# Designing an antibody Fv against a Campylobacter copper-binding protein

The target is a copper-binding protein of the DUF461 family from Campylobacter, possibly just one domain of it. The binder is an antibody Fv, with residues numbered sequentially along each chain.

Target sequence: MKKLFVFFIFLTYCFSGEIEISNVFAKQTMDHKNGAVFMDITNNLEADVKIIGASSSAYEAVELHTHKIMDNMMAMVKINDIDIPKDSTIKLMPKGLHFMLFGAKKEINNNKGIDLTINFNTGKSVTIKNILLFDAKKKLFLEK

Starting design: VH: QVQLVQSGGGLVKPGGSLRLSCAASGFTSSYFTESWIRQAPGKGLEWVSDIDSLFGDMEYADFVKGRLTISRDNVKNSMYLHMNSLRVEDTAVYYCARTEGGNTVWGQGTLVTVSA VL: EIVMTQSPGTLSLSPGETATLSCRASQMVNKLWLAWYQQRRGQAPRLLIYGASYRATDTPDRFRGSGSGTDFILTISRLEPEDFAVYYCQYSLTYPVTFGQGTKLEIK

A model of the two together, with the target as the first chain:
């Protein structure tokens, strides 16, 4: 299964000197209105690049976010870009850098998942399809 | 004034079960993480489990092995640790904690003793 | 797993002195998720420092955190009797969340 998954990803992006995206997963807020996408991004290009934006057909907006301390309080904040140095891998992870998804246009069909289009400062974009969402609402215990 | 008040705990035999409770009051943020941390007698702090408010994610230390389960009642603003198949090495003071904006508040601790 | 190693294990000092407590991560960490806790005998832990260097509410200014990367320091100036306790560092960005093994600050 892991070998087949790697083959599928590399058939899409398996080229020397390109951006490689792996370990993609997503989460949905408990009210199902918002979400987040996490991934590893490897820059095999000869130059530094930046993610400058993203979009999804399933959501009203997608923003780049990080955590930082503002006014003596840690906050999740919007940022304008994410640097990806040449020959490096960055991790977009919970509590770190990530994509925030705002305003689901309709209830997500998690058999198909969502799409995410990532825009780079090079003028190129990458689209990831069929990103499945973890739905914590189905796993949350409630006490009466 | 923010506060975490713990209850539950006690003495159980190996293989037994307990439910620990942690009631939060005075907190106003909708974005937080609540945690269980334990401390065996004379030992250091050991993270057990987290639950977050935004996604509802639940995370567990490897030693839990599905025996301990975190849950939350949003109406009561209370967190629970459901403890099953308890072992002697689970003997510890169990603390709940809540982190908002980098600030962490701790409950008073609840002793769990697992003894034959 | 990121292992947090504290040194020294025990530090014996007198009131009025300055304590320097070390916490070393097994790999590079994001200091925003590096915290220091104090635990007095018979009490629950209490947050002192978060984000490596930001004092929590009610933390006296004699407590100062610093460091980045793998090496972090808690400095306690002008030690008061209530400062003789056990101190833990914690890293919480990645799972599992880990604590250092503690430094016991005891009165000489």
């Amino acid at each position: 299964m892991k070998k087949l998954f790697v083959f599928f990803i590399f058939l899409t992006y398996c080229f020397s000197g390109e951006i490689e995206i792996s370990n993609v997963f997503a989460k949905q807020t408990m009210d199902h209105k918002n979400g987040a996408v996490f991934m590893d991004i490897t820059n095999n290009l000869e130059a530094d690049v930046k993610i400058i934006g993203a979009s999804s057909s399933a959501y009203e907006a997608v923003e780049l976010h990080t955590h930082k301390i503002m006014d003596n309080m840690m906050a999740m904040v919007k940022i304008n870009d994410i640097d990806i140095p040449k020959d490096s891998t960055i991790k977009l992870m919970p509590k770190g850098l990530h994509f925030m998804l705002f305003g689901a246009k309709k209830e997500i069909n998690n058999n198909k998942g969502i799409d995410l289009t990532i825009n780079f400062n090079t003028g190129k974009s990458v689209t990831i399809k069929n990103i499945l969402l973890f739905d914590a609402k189905k796993k949350l215990f409630l006490e009466k | 004034q923010v506060q975490l008040v713990q209850s539950g705990g006690g003495l159980v035999k190996p293989g037994g079960s307990l439910r620990l409770s942690c009631a939060a009051s005075g907190f106003t943020s909708s974005y937080f993480t609540e945690s269980w941390i334990r401390q065996a007698p004379g030992k250091g702090l050991e993270w057990v489990s987290d639950i977050d408010s935004l996604f509802g994610d639940m995370e567990y230390a490897d030693f839990v092995k599905g025996r301990l389960t975190i849950s939350r009642d949003n109406v009561k603003n209370s967190m629970y640790l459901h403890m099953n198949s308890l072992r002697v090495e689970d003997t510890a003071v169990y603390y709940c904690a809540r982190t908002e904006g980098g600030n962490t508040v701790w409950g008073q601790g609840t002793l769990v003793t697992v003894s034959a | 797993e990121i292992v947090m190693t504290q040194s020294p294990g025990t530090l014996s000092l007198s009131p009025g002195e300055t304590a320097t407590l070390s916490c070393r991560a097994s790999q590079m960490v994001n200091k925003l998720w590096l915290a220091w806790y104090q635990q007095r005998r018979g009490q629950a832990p209490r947050l002192l420092i978060y984000g490596a260097s930001y004092r929590a509410t009610d933390t006296p200014d004699r407590f100062r955190g610093s460091g980045s990367g793998t090496d972090f320091i808690l400095t306690i100036s002008r030690l008061e009797p209530e400062d003789f306790a056990v101190y833990y560092c914690q890293y919480s960005l990645t799972y599992p969340v880990t604590f250092g093994q503690g430094t016991k600050l005891e009165i000489k």

The site consists mostly of strands and loops. Heavy-chain CDR-H2 meets the target's K27 to M30, G35, A36 and K139. The light chain, with help from CDR-H1 and CDR-H3, meets the target's H67 to M74 stretch and its K95.

All structures and binding changes here are computed predictions, with no measurement to confirm them. Each round alters the baseline, meaning the best design so far.

## Round 1: heavy-chain N103M, light-chain K31E

Q: Is the N103M/K31E variant predicted to be a stronger or weaker binder than the baseline?

A: Stronger, and it becomes the baseline. Neither position, in CDR-H3 and CDR-L1 respectively, touches the target steadily before or after, and heavy-chain F55 even loses contact with target G35. Swapping a positive charge for a negative one may suit this lysine-rich site, but the contacts do not explain the gain.

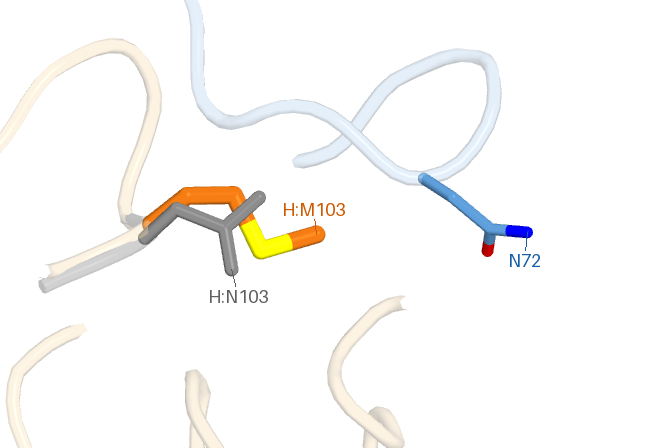
Heavy-chain N103M and target N72, with the old side chain in gray, the new one in orange and the target in blue. Throughout, dashed lines are the polar contacts of just the one model drawn; a bond that most other predictions lack is treated as absent in the text.

## Round 2: light-chain Y50W/L93I

Q: Is Y50W/L93I expected to harm or help binding?

A: Harm, apparently, so the baseline stays. Light-chain Y50, a framework residue, packs against target I69 and hydrogen-bonds to the backbone of target N72. Tryptophan spreads across target I69, N72, M73 and M74 but loses that bond. In CDR-L3, isoleucine keeps target K95 and lets go of target M93. Either loss could outweigh the added packing.

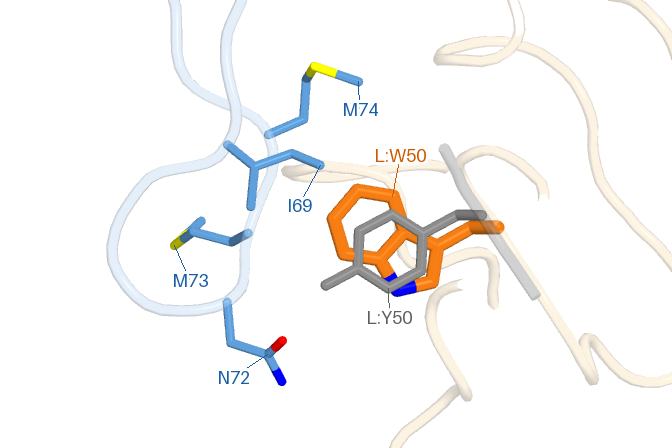
Light-chain Y50W with target I69, N72, M73 and M74.

## Round 3: heavy-chain D50G/M58R, light-chain L32F

Q: With D50G/M58R/L32F, is the binder predicted to become less sticky toward the target?

A: Yes, much less, and the changes are dropped. No reliable binding mode emerges. In the baseline, heavy-chain D50 and M58 graze target K95 and K139, while light-chain L32 rests on target I69 and M74. Removing an acid and adding a base near lysines may be unfavorable, and phenylalanine may crowd the leucine's place.

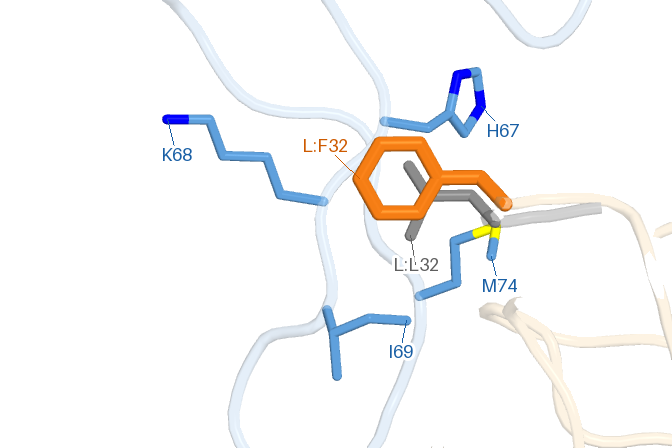
Light-chain L32F with target H67, K68, I69 and M74.

## Round 4: heavy-chain S53G/F55V, light-chain L93Y

Q: How does S53G/F55V/L93Y affect predicted affinity?

A: It falls sharply, and the baseline stands. The variant cannot be placed with confidence. Heavy-chain F55 in CDR-H2 lies across target K27, Q28, T29 and A36, a surface valine is probably too small to cover. Heavy-chain S53 only brushes target M30, but replacing light-chain L93, which touches target M93 and K95, may also contribute.

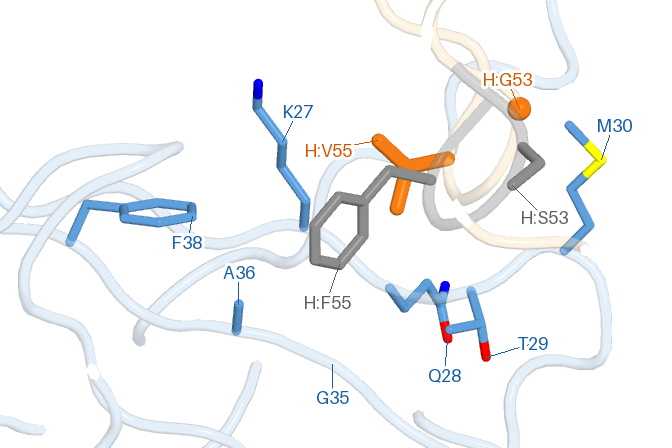
Heavy-chain F55V/S53G with target K27 to M30, G35, A36 and F38.

## Round 5: heavy-chain L54V/G56L, light-chain L32Y

Q: Does the L54V/G56L/L32Y variant retain less predicted affinity than the baseline?

A: Yes, far less, so it is set aside. Its position on the target is uncertain. Heavy-chain L54 normally packs against target T29 and shares a backbone hydrogen bond with target M30, while heavy-chain G56 skims target M30 and A136. A shorter side chain at 54 and a bulkier one at 56 could disturb this loop. Light-chain position 32 also receives a ring again.

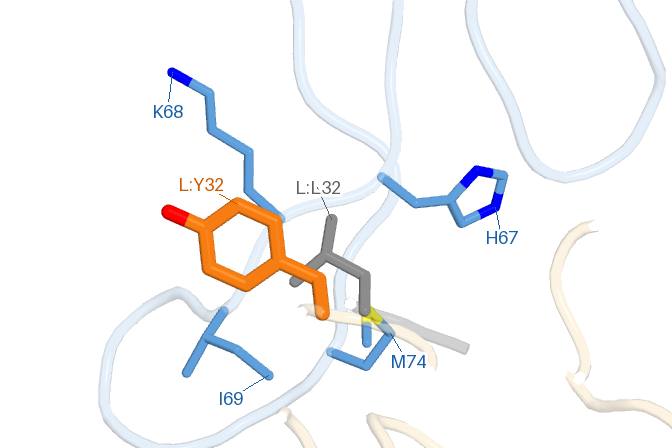
Light-chain L32Y with target H67, K68, I69 and M74.

## Round 6: heavy-chain F55I, light-chain Y54N/L93W

Q: Where does F55I/Y54N/L93W stand relative to the baseline in modelled binding?

A: Far behind, with no dependable placement, and nothing is kept. Isoleucine is hydrophobic but lacks the flat face that heavy-chain F55 presents to the target. Asparagine removes the CDR-L2 ring touching target I69, and tryptophan may be too large beside target M93 and K95. Their separate costs are unknown.

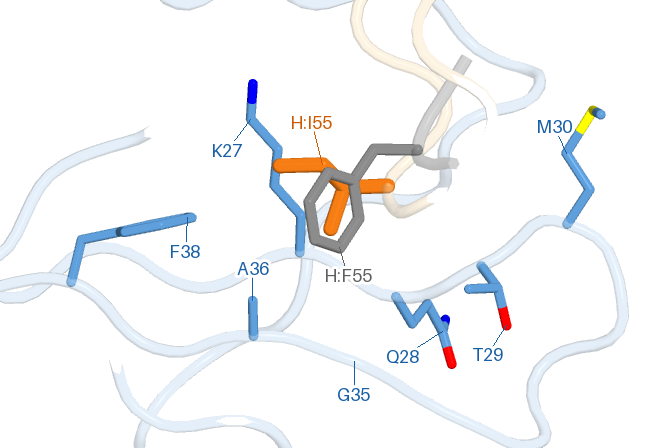
Heavy-chain F55I with target K27 to M30, G35, A36 and F38.

## Round 7: light-chain Y54F/L93M/Y95P

Q: Is Y54F/L93M/Y95P predicted to bind more strongly or more weakly than the baseline?

A: More strongly, and all three changes carry forward. Phenylalanine still packs against target I69, suggesting that the tyrosine's hydroxyl is dispensable. Flexible methionine keeps both target M93 and K95. Proline gives up what has become a marginal contact with target K95 and may stiffen CDR-L3. Heavy-chain F55 also regains target G35. No single change can claim the gain.

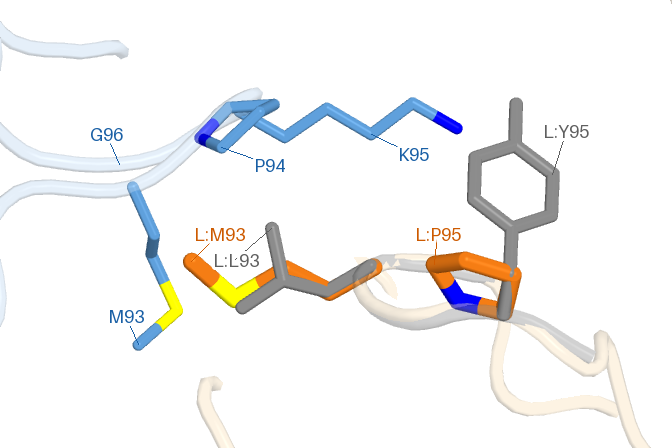
Light-chain L93M/Y95P with target M93, P94, K95 and G96.

## Round 8: heavy-chain E59M, light-chain L32Q/S92N

Q: Is E59M/L32Q/S92N harmful or helpful to predicted binding?

A: Harmful, apparently, so the baseline holds. Light-chain L32 packs against target H67, I69 and M74. Glutamine keeps M74 and hydrogen-bonds to the H67 backbone, but abandons I69, plausibly a poor trade on this largely nonpolar patch. Light-chain N92 preserves the backbone hydrogen bond to target K95, and heavy-chain position 59 has no lasting contact either way.

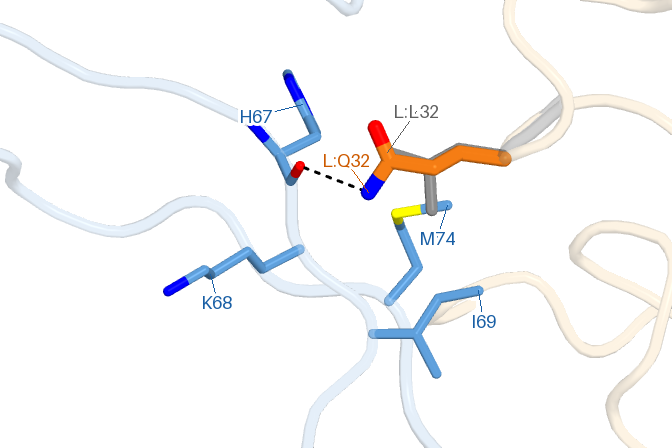
Light-chain L32Q with target H67, K68, I69 and M74.

## Round 9: heavy-chain D57Y/G101F, light-chain G51Y

Q: Does D57Y/G101F/G51Y make the binder less sticky in the model?

A: Yes, much less, and it is discarded. No convincing complex forms. Tyrosine cannot reproduce the salt bridge from heavy-chain D57 to target K27. The other rings replace glycines close to the target: heavy-chain G101 shares a backbone hydrogen bond with target M74, and light-chain G51 grazes target I69. Lost charge pairing and crowding are both possible causes.

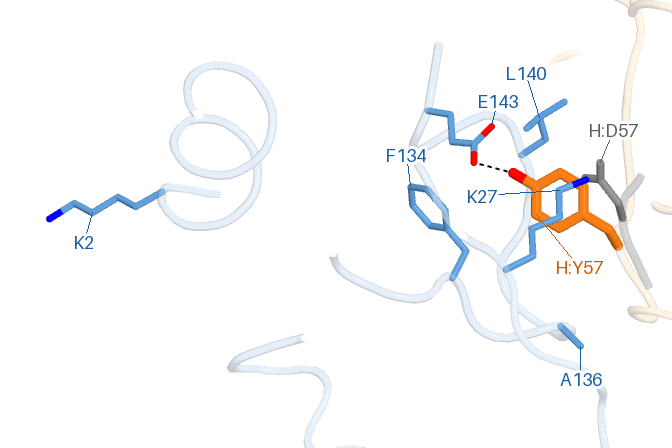
Heavy-chain D57Y with target K2, K27, F134, A136, L140 and E143.

## Round 10: heavy-chain D57G/G101D

Q: What is the effect of D57G/G101D on computed affinity?

A: It decreases greatly, leaving the baseline in place. Glycine at heavy-chain 57 loses both the packing and the salt bridge with target K27 and merely brushes target F134. Aspartate at heavy-chain 101 keeps the backbone bond to target M74 and adds contact with target M73. The lost bridge is the more visible cause, though the new acid may also cost something.

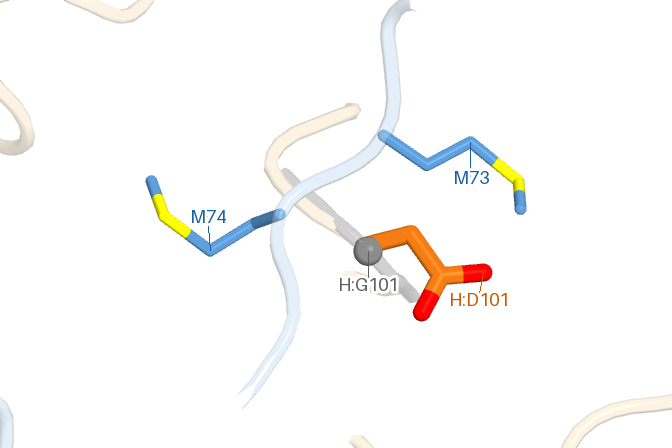
Heavy-chain G101D with target M73 and M74.

## Round 11: heavy-chain F55G, light-chain S92I

Q: Is F55G/S92I expected to retain less affinity than the baseline?

A: Yes, far less, and neither change is kept. The model finds no trustworthy binding mode. Glycine removes the whole ring that covers target K27, Q28, T29, G35 and A36. Light-chain S92 bonds to target K95 through its backbone, which isoleucine could also do in principle, so the missing ring seems the likelier cause.

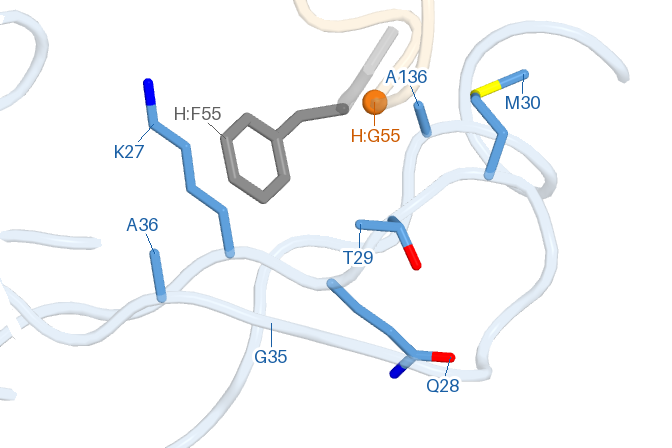
Heavy-chain F55G, laid onto the earlier design's pose, with target K27 to M30, G35, A36 and A136.

## Round 12: heavy-chain L54I/G56M/D57V

Q: Where does L54I/G56M/D57V stand against the baseline in predicted binding?

A: Behind it, so the baseline remains. Isoleucine, branched close to the backbone, only grazes target T29 and M30 and loses the leucine's backbone bond. Methionine packs against target M30, and valine touches target K27 and F134 but cannot form a salt bridge. The new hydrophobic contacts seem not to repay the lost polar ones.

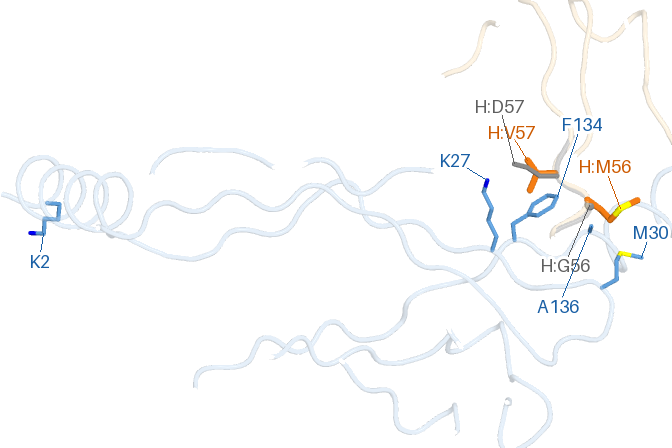
Heavy-chain D57V/G56M with target K2, K27, M30, F134 and A136.

## Round 13: heavy-chain F55L/D57P/G101W

Q: Is F55L/D57P/G101W a stronger or weaker binder than the baseline in the model?

A: Much weaker, and it is dropped. The binder shifts on the target. Leucine now touches target T29, M30 and A136 and makes a backbone bond with target Q28, while heavy-chain L54 loses its bond to target M30. Proline trades target K27 for F134. Tryptophan keeps the backbone bond to target M74 and packs along M73 to A75, and light-chain L32 gains target K68. These additions apparently cannot offset displacing CDR-H2.

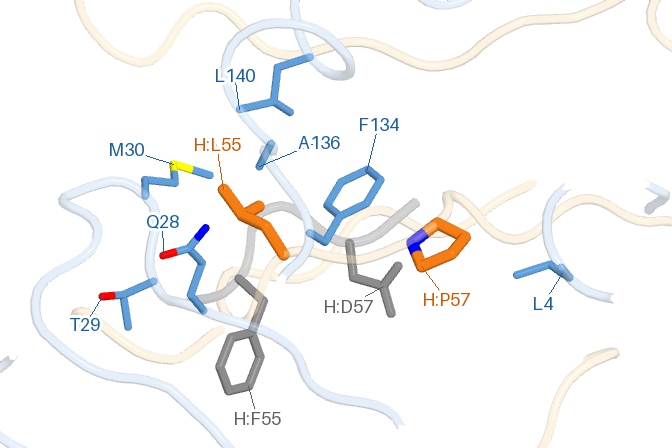
Heavy-chain F55L/D57P with target L4, Q28, T29, M30, F134, A136 and L140.

## Round 14: heavy-chain S53D/L54T/D57E

Q: Is S53D/L54T/D57E predicted to be harmful or helpful?

A: Very harmful, apparently, and the baseline is unchanged. Glutamate preserves the salt bridge to target K27, and position 53 still just brushes target M30. Threonine, like isoleucine earlier, loses the packing on target T29 and the backbone bond with target M30. This points toward heavy-chain L54, without isolating it, and shows that keeping the bridge is not enough.

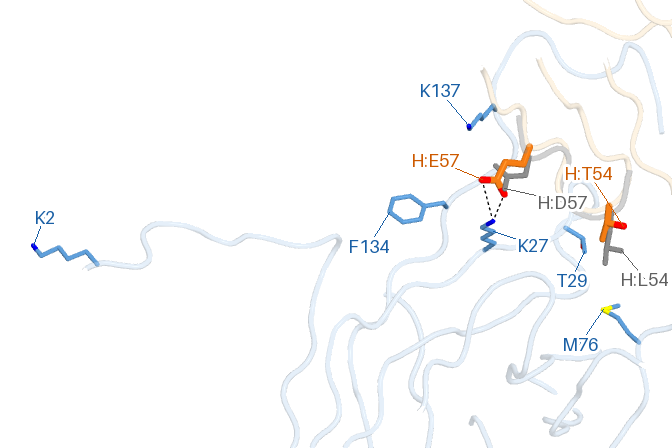
Heavy-chain D57E/L54T with target K2, K27, T29, M76, F134 and K137.

## Round 15: heavy-chain T33E/M58P/G101K

Q: With T33E/M58P/G101K, is the binder expected to become less sticky?

A: No, it becomes stickier and is the new baseline. In CDR-H1, where threonine had no steady contact, glutamate forms a salt bridge with target K95. Proline reduces the packing on target K139 to a light touch there and at F134. Lysine keeps the backbone bond to target M74 and packs against M73. Aspartate and tryptophan also reached M73 in losing variants, so the new bridge is the more tempting explanation, though it is never tested alone.

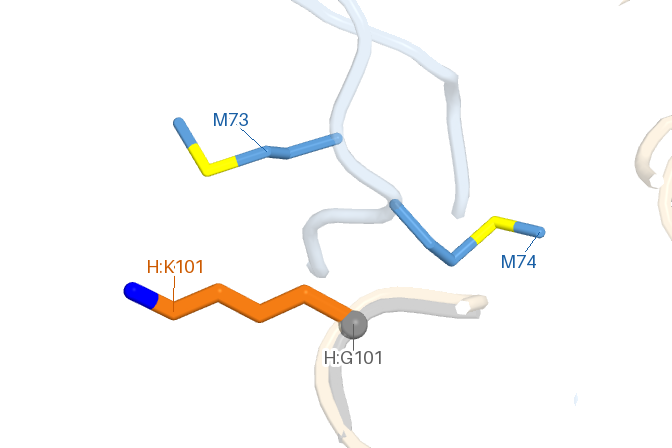
Heavy-chain G101K with target M73 and M74.

## Round 16: heavy-chain L54F/F55H, light-chain L32M

Q: How does L54F/F55H/L32M affect predicted affinity?

A: It drops steeply, and the changes are rejected. The binder moves. Phenylalanine at 54 keeps target T29 but loses the backbone bond to target M30. Histidine, smaller and more polar than the ring it replaces, only skims target K27. Heavy-chain D57 loses its salt bridge to target K27 and its contact with F134, suggesting that these CDR-H2 residues work together. Light-chain M32 keeps target H67 and I69 but not K68.

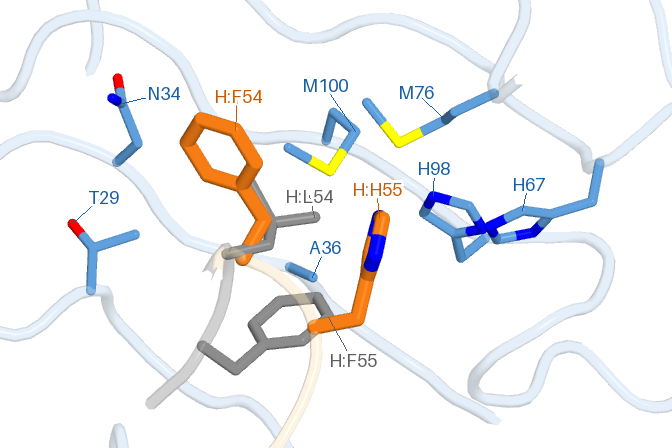
Heavy-chain F55H/L54F, with the old binder laid onto the new pose, beside target T29, N34, A36, H67, M76, H98 and M100.

## The final design

The best design comes from round 15 and carries heavy-chain T33E/M58P/G101K/N103M and light-chain K31E/Y54F/L93M/Y95P. It is predicted to bind far better than the start, with a confidently modelled interface.

Final sequence: VH: QVQLVQSGGGLVKPGGSLRLSCAASGFTSSYFEESWIRQAPGKGLEWVSDIDSLFGDPEYADFVKGRLTISRDNVKNSMYLHMNSLRVEDTAVYYCARTEKGMTVWGQGTLVTVSA VL: EIVMTQSPGTLSLSPGETATLSCRASQMVNELWLAWYQQRRGQAPRLLIYGASFRATDTPDRFRGSGSGTDFILTISRLEPEDFAVYYCQYSMTPPVTFGQGTKLEIK

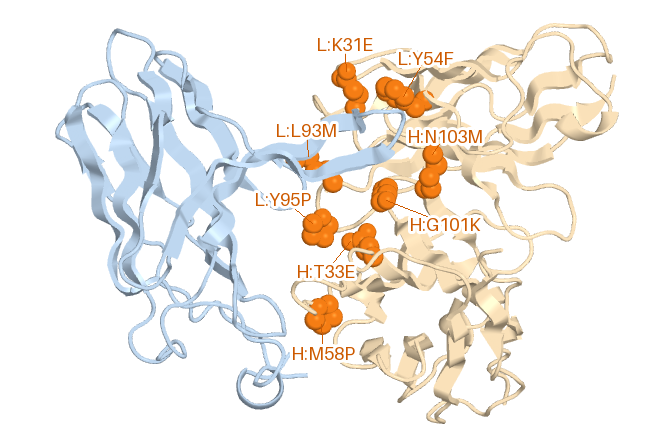
The final complex, with the target in pale blue, the binder in pale orange and side chains that differ from the start as orange spheres.

## What this target wants

Every round combines changes, so preferences at single positions are inferences. In heavy-chain CDR-H2, the predictions favor leucine at 54 against target T29 and M30, phenylalanine at 55 across the K27 to A36 surface, and aspartate at 57 paired with K27. Every variant altering any of these falls behind.

Around target K95, they favor an acid at heavy-chain 33, the hydrogen bonds from light-chain W33 and S92, and a flexible hydrophobic side chain at light-chain 93. Along target H67 to M74, they favor light-chain L32, Y50 with its hydrogen bond, and a ring at light-chain 54. Heavy-chain 101 holds the backbone of target M74 and can accommodate lysine.

The predictions argue against rings at light-chain 32 or 93, against loosening the CDR-H2 contacts, and against giving up a backbone hydrogen bond or the K27 salt bridge simply to touch more of the target.